The target is an N-acetyltransferase from Lactobacillaceae, or possibly one domain of it, and the binder is a nanobody.

Target sequence: MTLKAQLAAYTTITTERLTLRPVTLADAADIYAYLRDEETVKFISVPPAKSIEDVIENSIKSYFMLNPLGKWGIEYAGKLVGTIDLRLDDNNRSAEIGYVLNQAYWGQGIMPEAANAIVQLGFEKLNLVRIHAEHDVLNPKSGRVMIKIGMQREGIALKSLIVKGIVSDTVQYAITDEMYANYKLM

Starting nanobody: EVQLVESGGGLVQPGGSLTLSCAASGSNFSDYRMAWYRQAPGKKRELVAGILSSGVARYMDSVKGRFTISRDNAKNSVYLQMNSLRAEDTAVYYCAAKKVLDIRSGDALDYWGQGTLVTVSS

A model of the two together, with the target as the first chain:
């Protein structure tokens, strides 16, 4: 079974507090609540959302529903509070993880909980050898999630990202299958 | 749910070798992390070696280079090859399993075998 086919079996994942599930049109108001906020989208590739209709057309339909495998909405207490994705590189048995969380829900361990589940899926169901992530050097809070899920800082990639016309350096993080095994087999 | 049955324990001289086996039944073995634990008299149960579904393994420091954990997902079995055995390896050895993506107990192992005794003595 291919990695993509195996991923299709995990469109819904449950954790202690969270349901990771496909994003639907019913989520539009919850997504708009955080995507309209300029500070929340500062370091991601999309501009602040203008309306719920903008979210429906330019986020839900065009991104989440168009290619749903490897993309999860994070449901907490009946509300969609963020998203997390796992972008596969089949040739290298690796993936990049990315996420965004509504600022009202920061500081509660929600993103580490969601990310730990996705990392577990990657190593134990998809047999990946590496999962990596990056963040803008000016966004150190994103790196805290990466440390909490067992990633190791690998360095700084100079001028490695252009987002909304701004050239940025990124901090690179990764966790390997052996690092994961040492972390989980305690 | 999975049921685990260990075998292969016994009496062996110092420096000897022994292979422990654990047969699993009940569900898809590839959904489980597997481990060997041991408990010596008067001591707490401790991890010996663990192995992911992928075959990636971890060992406690005192057994590295002497013990090898392996698994055969098609046969629903996990093995512990124990070489260069020492008196301090004397213990009851337990096979244990944790279902991957099971939120109920975090990382704690959910299923345990009944154990097999290994005695290393002259």
């Amino acid at each position: 079974m291919t990695l993509k086919a195996q991923l299709a079996a995990y469109t819904t994942i449950t954790t202690e507090r969270l349901t990771l599930r496909p994003v639907t049109l019913a989520d539009a108001a919850d997504i708009y609540a955080y995507l309209r906020d300029e500070e929340t989208v500062k370091f991601i590739s999309v501009p602040p959302a203008k309306s719920i209709e903008d979210v429906i057309e330019n986020s839900i339909k065009s991104y989440f529903m168009l290619n749903p495998l490897g993309k999860w909405g994070i449901e907490y207490a009946g509300k969609l509070v963020g998203t997390i994705d796992l972008r596969l590189d089949d040739n290298n048995r690796s993936a990049e993880i990315g996420y965004v969380l509504n600022q009202a829900y920061w500081g509660q361990g929600i993103m580490p909980e969601a990310a730990n589940a996705i990392v577990q899926l990657g190593f134990e169901k998809l047999n990946l050898v590496r999962i990596h992530a990056e963040h803008d050097v000016l966004n150190p809070k994103s790196g805290r999630v990466m440390i909490k899920i067992g990633m190791q800082r690998e360095g700084i990639a100079l001028k490695s990202l252009i987002v909304k016309g701004i050239v940025s350096d990124t901090v690179q993080y990764a966790i390997t299958d052996e690092m994961y095994a040492n972390y989980k087999l305690m | 749910e999975v049921q685990l049955v260990e075998s292969g324990g016994g009496l062996v001289q110092p420096g000897g070798s022994l292979t422990l086996s654990c047969a699993a039944s009940g569900s898809n073995f590839s959904d489980y992390r597997m481990a060997w634990y041991r408990q010596a008299p008067g001591k707490k149960r401790e991890l010996v070696a663990g192995i992911l579904s992928s075959g990636v393994a971890r060992y406690m420091d005192s057994v590295k280079g002497r013990f090898t954990i392996s698994r055969d997902n098609a046969k629903n079995s996990v093995y512990l090859q124990m070489n260069s055995l020492r008196a301090e390896d004397t213990a009851v050895y337990y096979c244990a399993a944790k279902k991957v993506l099971d939120i109920r107990s975090g990382d704690a192992l959910d299923y345990w075998g009944q154990g097999t005794l290994v005695t290393v003595s002259s």

The site on the target spans two helical stretches, A117 to K125 and D177 to L185, along with loop residues including Y10, T14 to E16, N127 and M186. Numbering is sequential along each chain, with no antibody scheme applied.

Nothing here was measured: all structures and outcomes are computed predictions. Each step edits the best design so far, called the parent.

## Step 1: L52Q

Problem: Choose one label for L52Q: beneficial, detrimental or neutral.

Solution: Detrimental, and strongly so, in the prediction. L52 in the binder's CDR2 rests against target Y180, A181 and L185, while the glutamine variant has no reliable placement. A polar amide probably suits this hydrophobic patch poorly. Leucine stays.

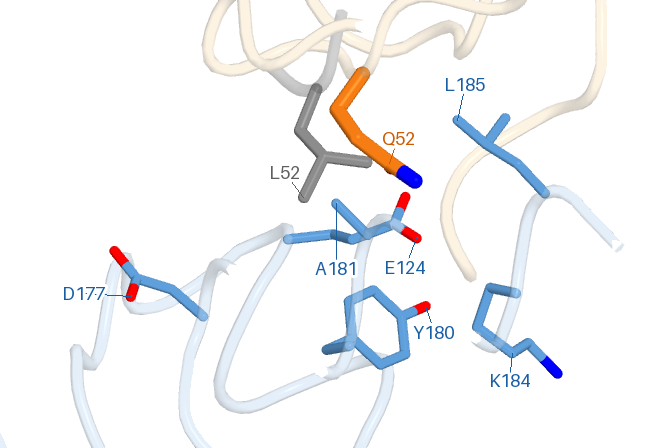
L52Q, with the old side chain gray, the new one orange, and target residues including Y180, A181 and L185 blue. Each close-up shows one of several predicted models, with close polar atoms joined by dashes; the description keeps to bonds found in a majority of the models.

## Step 2: R33N

Problem: Would R33N be a step backward for this binder?

Solution: Yes, predicted binding worsens sharply. R33 in CDR1 forms a salt bridge with target E124 and touches L185, though it lies near the like charge of K184. Asparagine, shorter and uncharged, gives no dependable complex, plausibly because that bridge is lost. The edit is dropped.

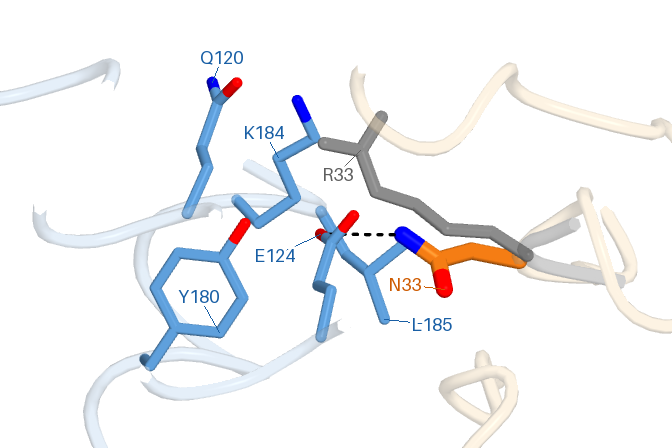
R33N beside target E124, K184 and L185.

## Step 3: R33V

Problem: If we make R33V, do we lose affinity?

Solution: Yes, predicted affinity falls steeply, and no convincing binding arrangement emerges. Valine is hydrophobic, like target L185, but has neither the reach nor the charge to pair with target E124. Arginine stays.

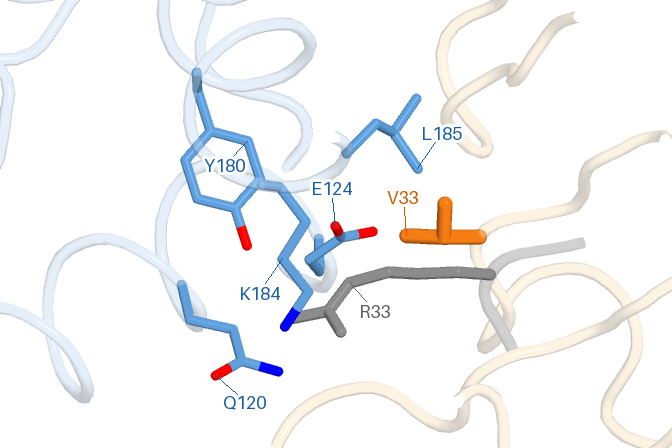
R33V with target E124, Y180 and L185.

## Step 4: I103V

Problem: I'm curious whether I103V leaves the target bound more firmly than the parent does.

Solution: Yes, more firmly, as modelled. In CDR3, isoleucine lies against target T14 and T15, whereas valine, one carbon smaller, keeps only T14. Less bulk may fit this loop better, but the contacts alone do not explain the gain. This variant becomes the parent.

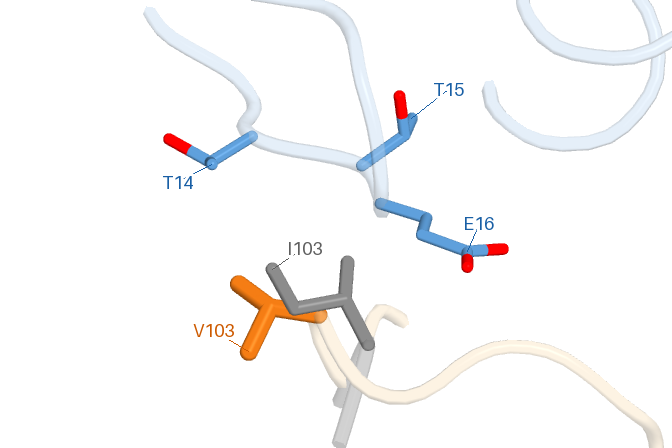
I103V beside target T14, T15 and E16.

## Step 5: D107K

Problem: Is the D107K variant an improvement over the parent?

Solution: No, it is a predicted step backward. D107 in CDR3 forms a salt bridge with target K184, while lysine finds no lasting partner. Reversing the charge probably turns attraction into repulsion, and aspartate is retained.

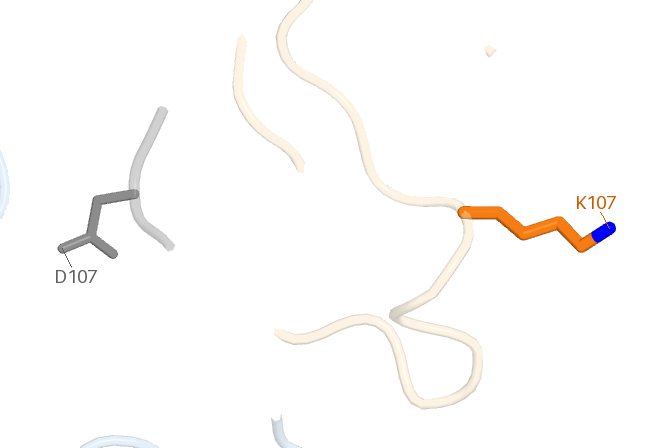
D107K, with the old binder laid onto the new pose and no target residue close enough to draw.

## Step 6: R58N+L101S

Problem: Is R58N+L101S neutral as far as binding goes?

Solution: No, it is predicted to be detrimental. In CDR2, N58 gains a hydrogen bond to target N182 but loses arginine's contact with L185, including a bond to its backbone. In CDR3, S101 keeps the backbone hydrogen bond to target Q120 but gives up leucine's packing against Y10, A117, Q120 and K125. Nearby CDR3 contacts also shift. Lost packing is a plausible cause, though neither edit can be singled out. Both are dropped.

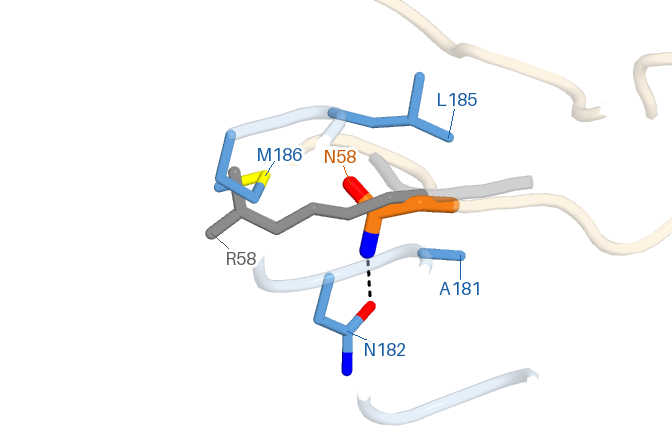
R58N with target A181, N182, L185 and M186.

## Step 7: S53T

Problem: Which label fits S53T: beneficial, detrimental or neutral?

Solution: Neutral, by prediction. S53 in CDR2 only grazes target E124, whereas threonine hydrogen-bonds with it, and binder R33 gains a bond to target Q120. The new bonds may merely replace ones made with water. The parent is unchanged.

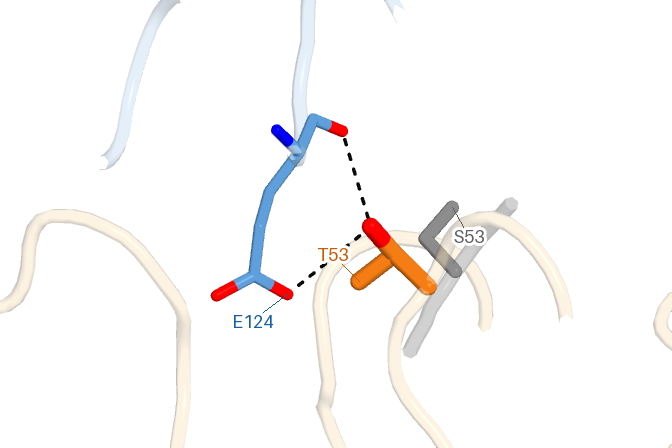
S53T beside target E124.

## Step 8: R33Y+V100Y

Problem: Would R33Y+V100Y set this binder back?

Solution: Yes, modelled binding becomes much worse, with no trustworthy placement. Tyrosine cannot reproduce the salt bridge from R33 to target E124. In CDR3, a large ring may also crowd the spot where V100 meets target Q120, E124 and K125. The two effects cannot be separated, and neither edit is kept.

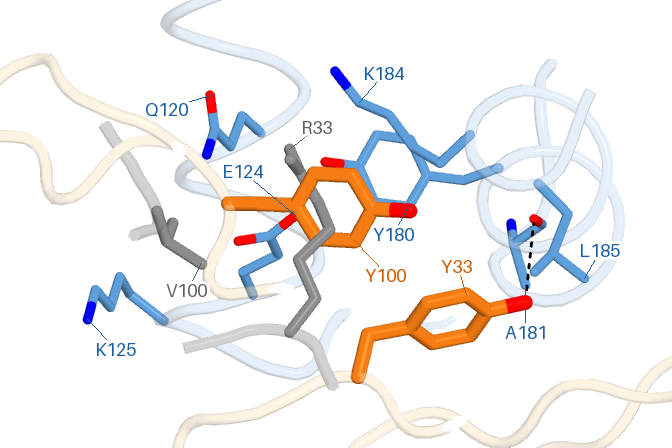
R33Y+V100Y with target Q120, E124, K125 and Y180.

## Step 9: G50R+V103I

Problem: If we make G50R+V103I, do we lose affinity?

Solution: Yes, expected affinity drops greatly, and the complex becomes uncertain. G50 in CDR2 just brushes target L185, while V103 sits against target T14. Restoring I103 undoes step 4, but that difference was smaller, so a long, charged arginine beside the target's leucine probably adds to the damage. The parent stands.

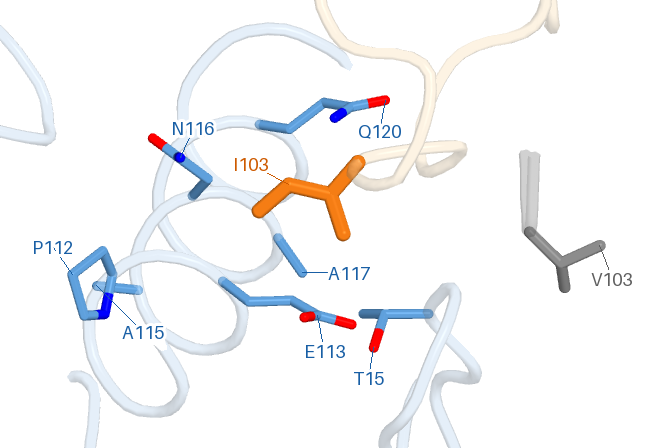
V103I, with the variant laid onto the parent's pose, near target T15, N116, A117 and Q120.

## Step 10: V103I+S105P

Problem: I would appreciate your insight: does V103I+S105P hold the target more firmly than the parent does?

Solution: No, less firmly, in the prediction. I103 meets target T15 and A117 in place of T14. P105, also in CDR3, settles against target E16, which serine hardly reached, and binder D107 loses its packing against target K184. The return to isoleucine could account for the decline, leaving proline's own effect unclear. Neither edit is carried forward.

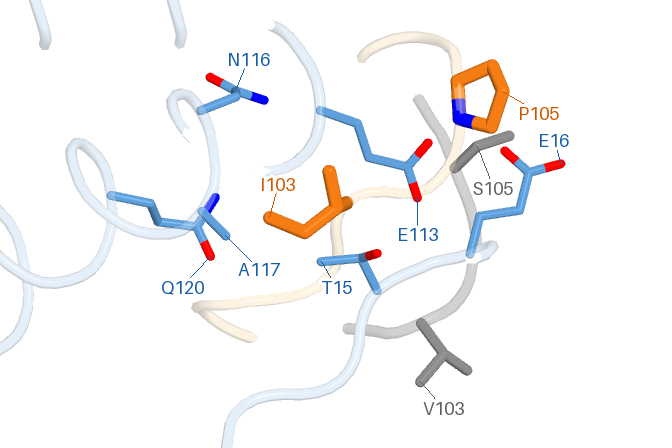
V103I+S105P, with the old binder laid onto the new pose, near target T15, E16 and A117.

## Step 11: M34F+G50I

Problem: Does M34F+G50I improve on the parent for binding the target?

Solution: No, it is computed to be a step backward. Both original residues lightly touch target L185. I50 now presses against it, while F34 in CDR1 makes no stable target contact. The binder gains polar contacts with target N127 and E178, but its R33, L47 and L52 lose their links to target Y180, M186 and L185, respectively. Added bulk at either position may displace these neighbours. Both edits are dropped.

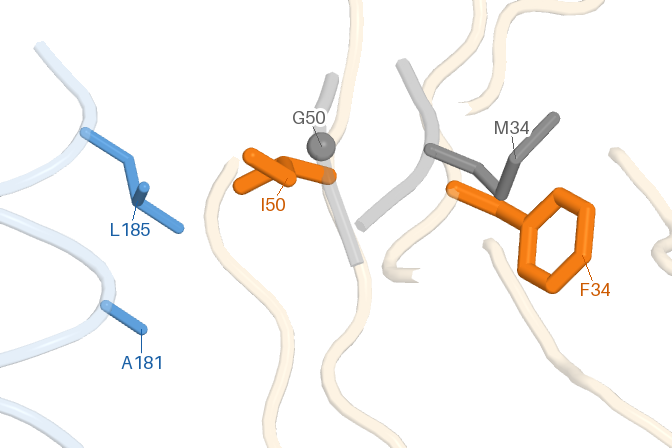
M34F+G50I with target A181 and L185.

## Step 12: R58H

Problem: Is R58H a neutral change for binding?

Solution: Yes, neutral as modelled. Histidine stays against target N182 and L185 and hydrogen-bonds to N182, but loses arginine's contact with M186 and its bond to the L185 backbone. Gains and losses appear to balance, so the parent remains.

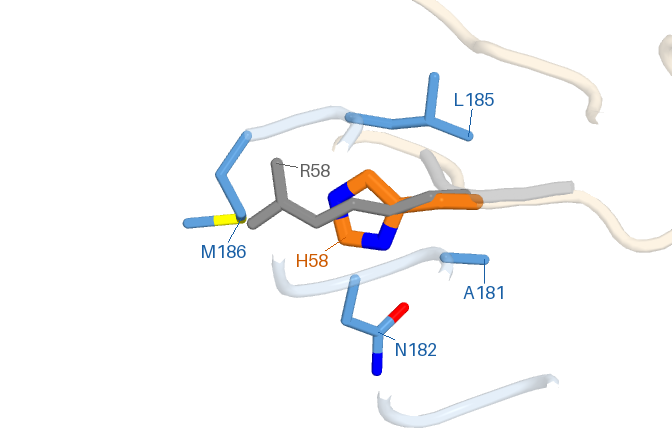
R58H beside target N182, L185 and M186.

## Step 13: R33T+V56N

Problem: Choose one label for R33T+V56N: beneficial, detrimental or neutral.

Solution: Detrimental, with a large predicted loss and no reliable complex. The parent's R33 bonds with target E124 and Y180, and its V56 in CDR2 lies against target D177 and E178. Given steps 2 and 3, removing arginine may be enough to explain this, so little can be said about N56. Neither edit is kept.

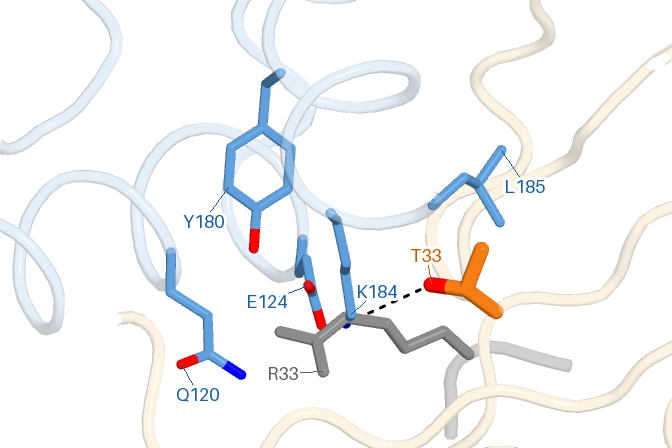
R33T with target E124, Y180, K184 and L185.

## Step 14: S54W

Problem: Would S54W be a step backward?

Solution: No, the prediction is more like standing still. S54 in CDR2 skims target F123 and N127. Tryptophan lies against target E124 and N127 and hydrogen-bonds to the E124 backbone. Binder R58 also gains contacts, while R33 leaves target L185. There seems to be room for a large ring but no net reward, and serine stays.

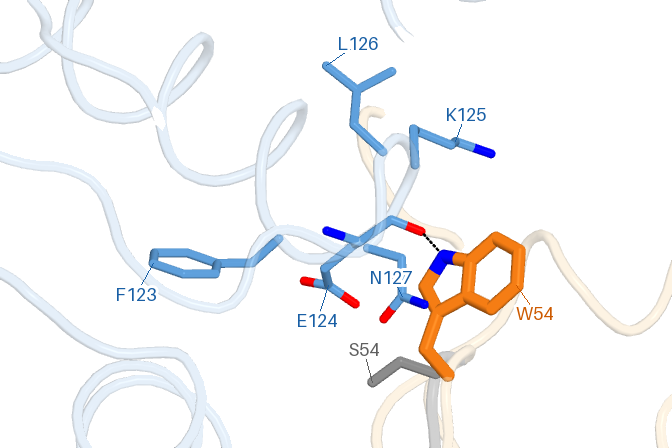
S54W beside target F123, E124 and N127.

## Step 15: R58V

Problem: Does making R58V cost us affinity?

Solution: No, predicted affinity rises greatly. Valine gives up the hydrogen bond to the backbone of target L185, yet keeps the packing against N182, L185 and M186 and adds A181. A compact hydrophobic side chain probably fits this helix end without the cost of confining a flexible, charged arginine. The new parent carries R58V+I103V.

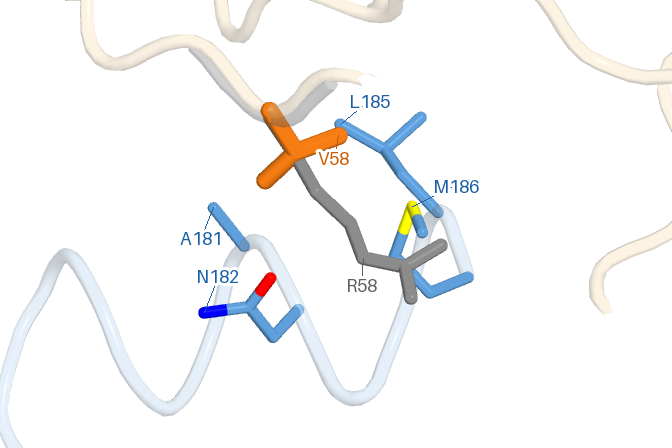
R58V with target A181, N182, L185 and M186.

## Step 16: V58I

Problem: I wonder whether V58I leaves the target more firmly bound than the parent does.

Solution: No, less firmly, as computed. Isoleucine touches the same target residues as valine, and binder S53 even gains a bond to the backbone of target E124. These contacts do not explain the loss, though the extra carbon may strain a close fit. Valine stays.

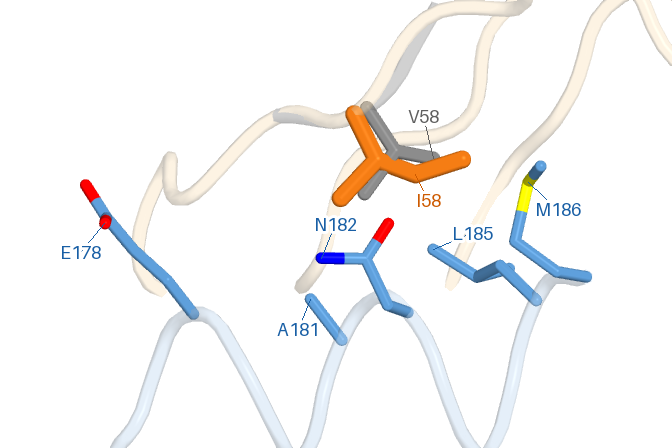
V58I with target E178, A181, N182, L185 and M186.

## Step 17: V103P+L109F

Problem: Is the V103P+L109F variant an improvement over the parent?

Solution: Yes, a predicted improvement. P103 keeps valine's contact with target T14 and its backbone hydrogen bond with E16, and adds T15. Binder S105 now rests on target E16. Further along CDR3, F109 reaches target L185, where leucine had no consistent contact. Proline may steady the loop while phenylalanine extends the hydrophobic contact, but their shares are unknown. Both are carried forward.

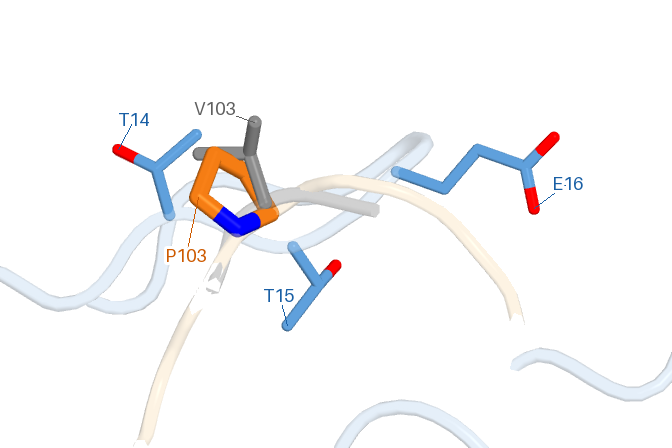
V103P beside target T14, T15 and E16.

## Step 18: R33F

Problem: Is R33F neutral as far as binding goes?

Solution: No, it is predicted to be highly detrimental. Phenylalanine still lies against target E124, K184 and L185, but the salt bridge to E124 and the hydrogen bond to Y180 vanish. Binder L52 and V100 lose some packing, and new backbone hydrogen bonds elsewhere do not compensate. This suggests that bulk cannot replace arginine's charge and hydrogen bonding. The edit is dropped.

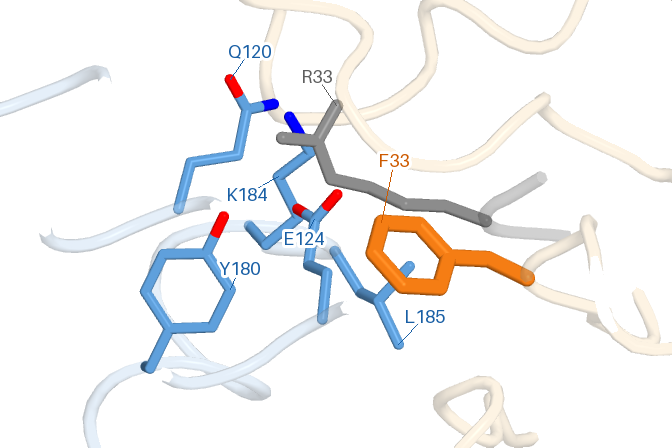
R33F with target E124, Y180, K184 and L185.

## What the predictions favor

The best design carries R58V+I103P+L109F relative to the start and is predicted to bind far better.

Final nanobody: EVQLVESGGGLVQPGGSLTLSCAASGSNFSDYRMAWYRQAPGKKRELVAGILSSGVAVYMDSVKGRFTISRDNAKNSVYLQMNSLRAEDTAVYYCAAKKVLDPRSGDAFDYWGQGTLVTVSS

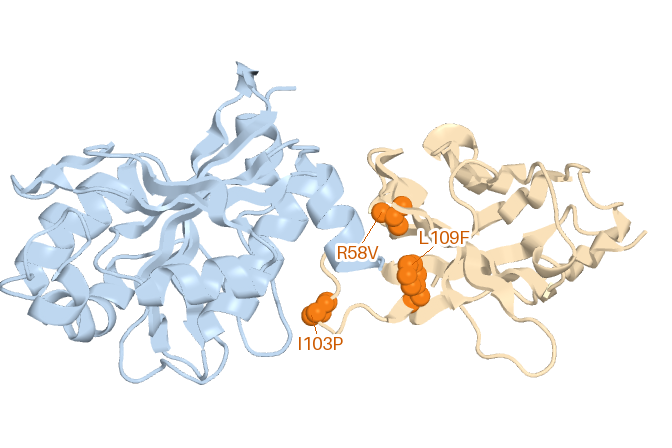
The whole final complex, with the target pale blue, the binder pale orange and the side chains that differ from the start as orange spheres.

The predictions favor a binder that pairs with the target's charges: arginine at 33 for target E124 and aspartate at 107 for target K184. Binder D31 also pairs with target K125, though it was never varied.

Around target A181, L185 and M186, they favor hydrophobic side chains of fitting size, especially leucine at 52 and valine at 58, with framework L47 alongside. In CDR3, V100 and L101 cover the target helix around Q120. Position 103, facing the target's T14 to E16 loop, does better with valine than isoleucine, and the design does better still with proline there together with phenylalanine at 109.

The edits to avoid are replacing R33, putting polar glutamine at 52, reversing the charge at 107 and enlarging V58 to isoleucine. Bulk at 50 and serine at 101 also look unfavorable, although both appear only in paired edits. Extra hydrogen bonds from 53 or 54 bring no predicted gain.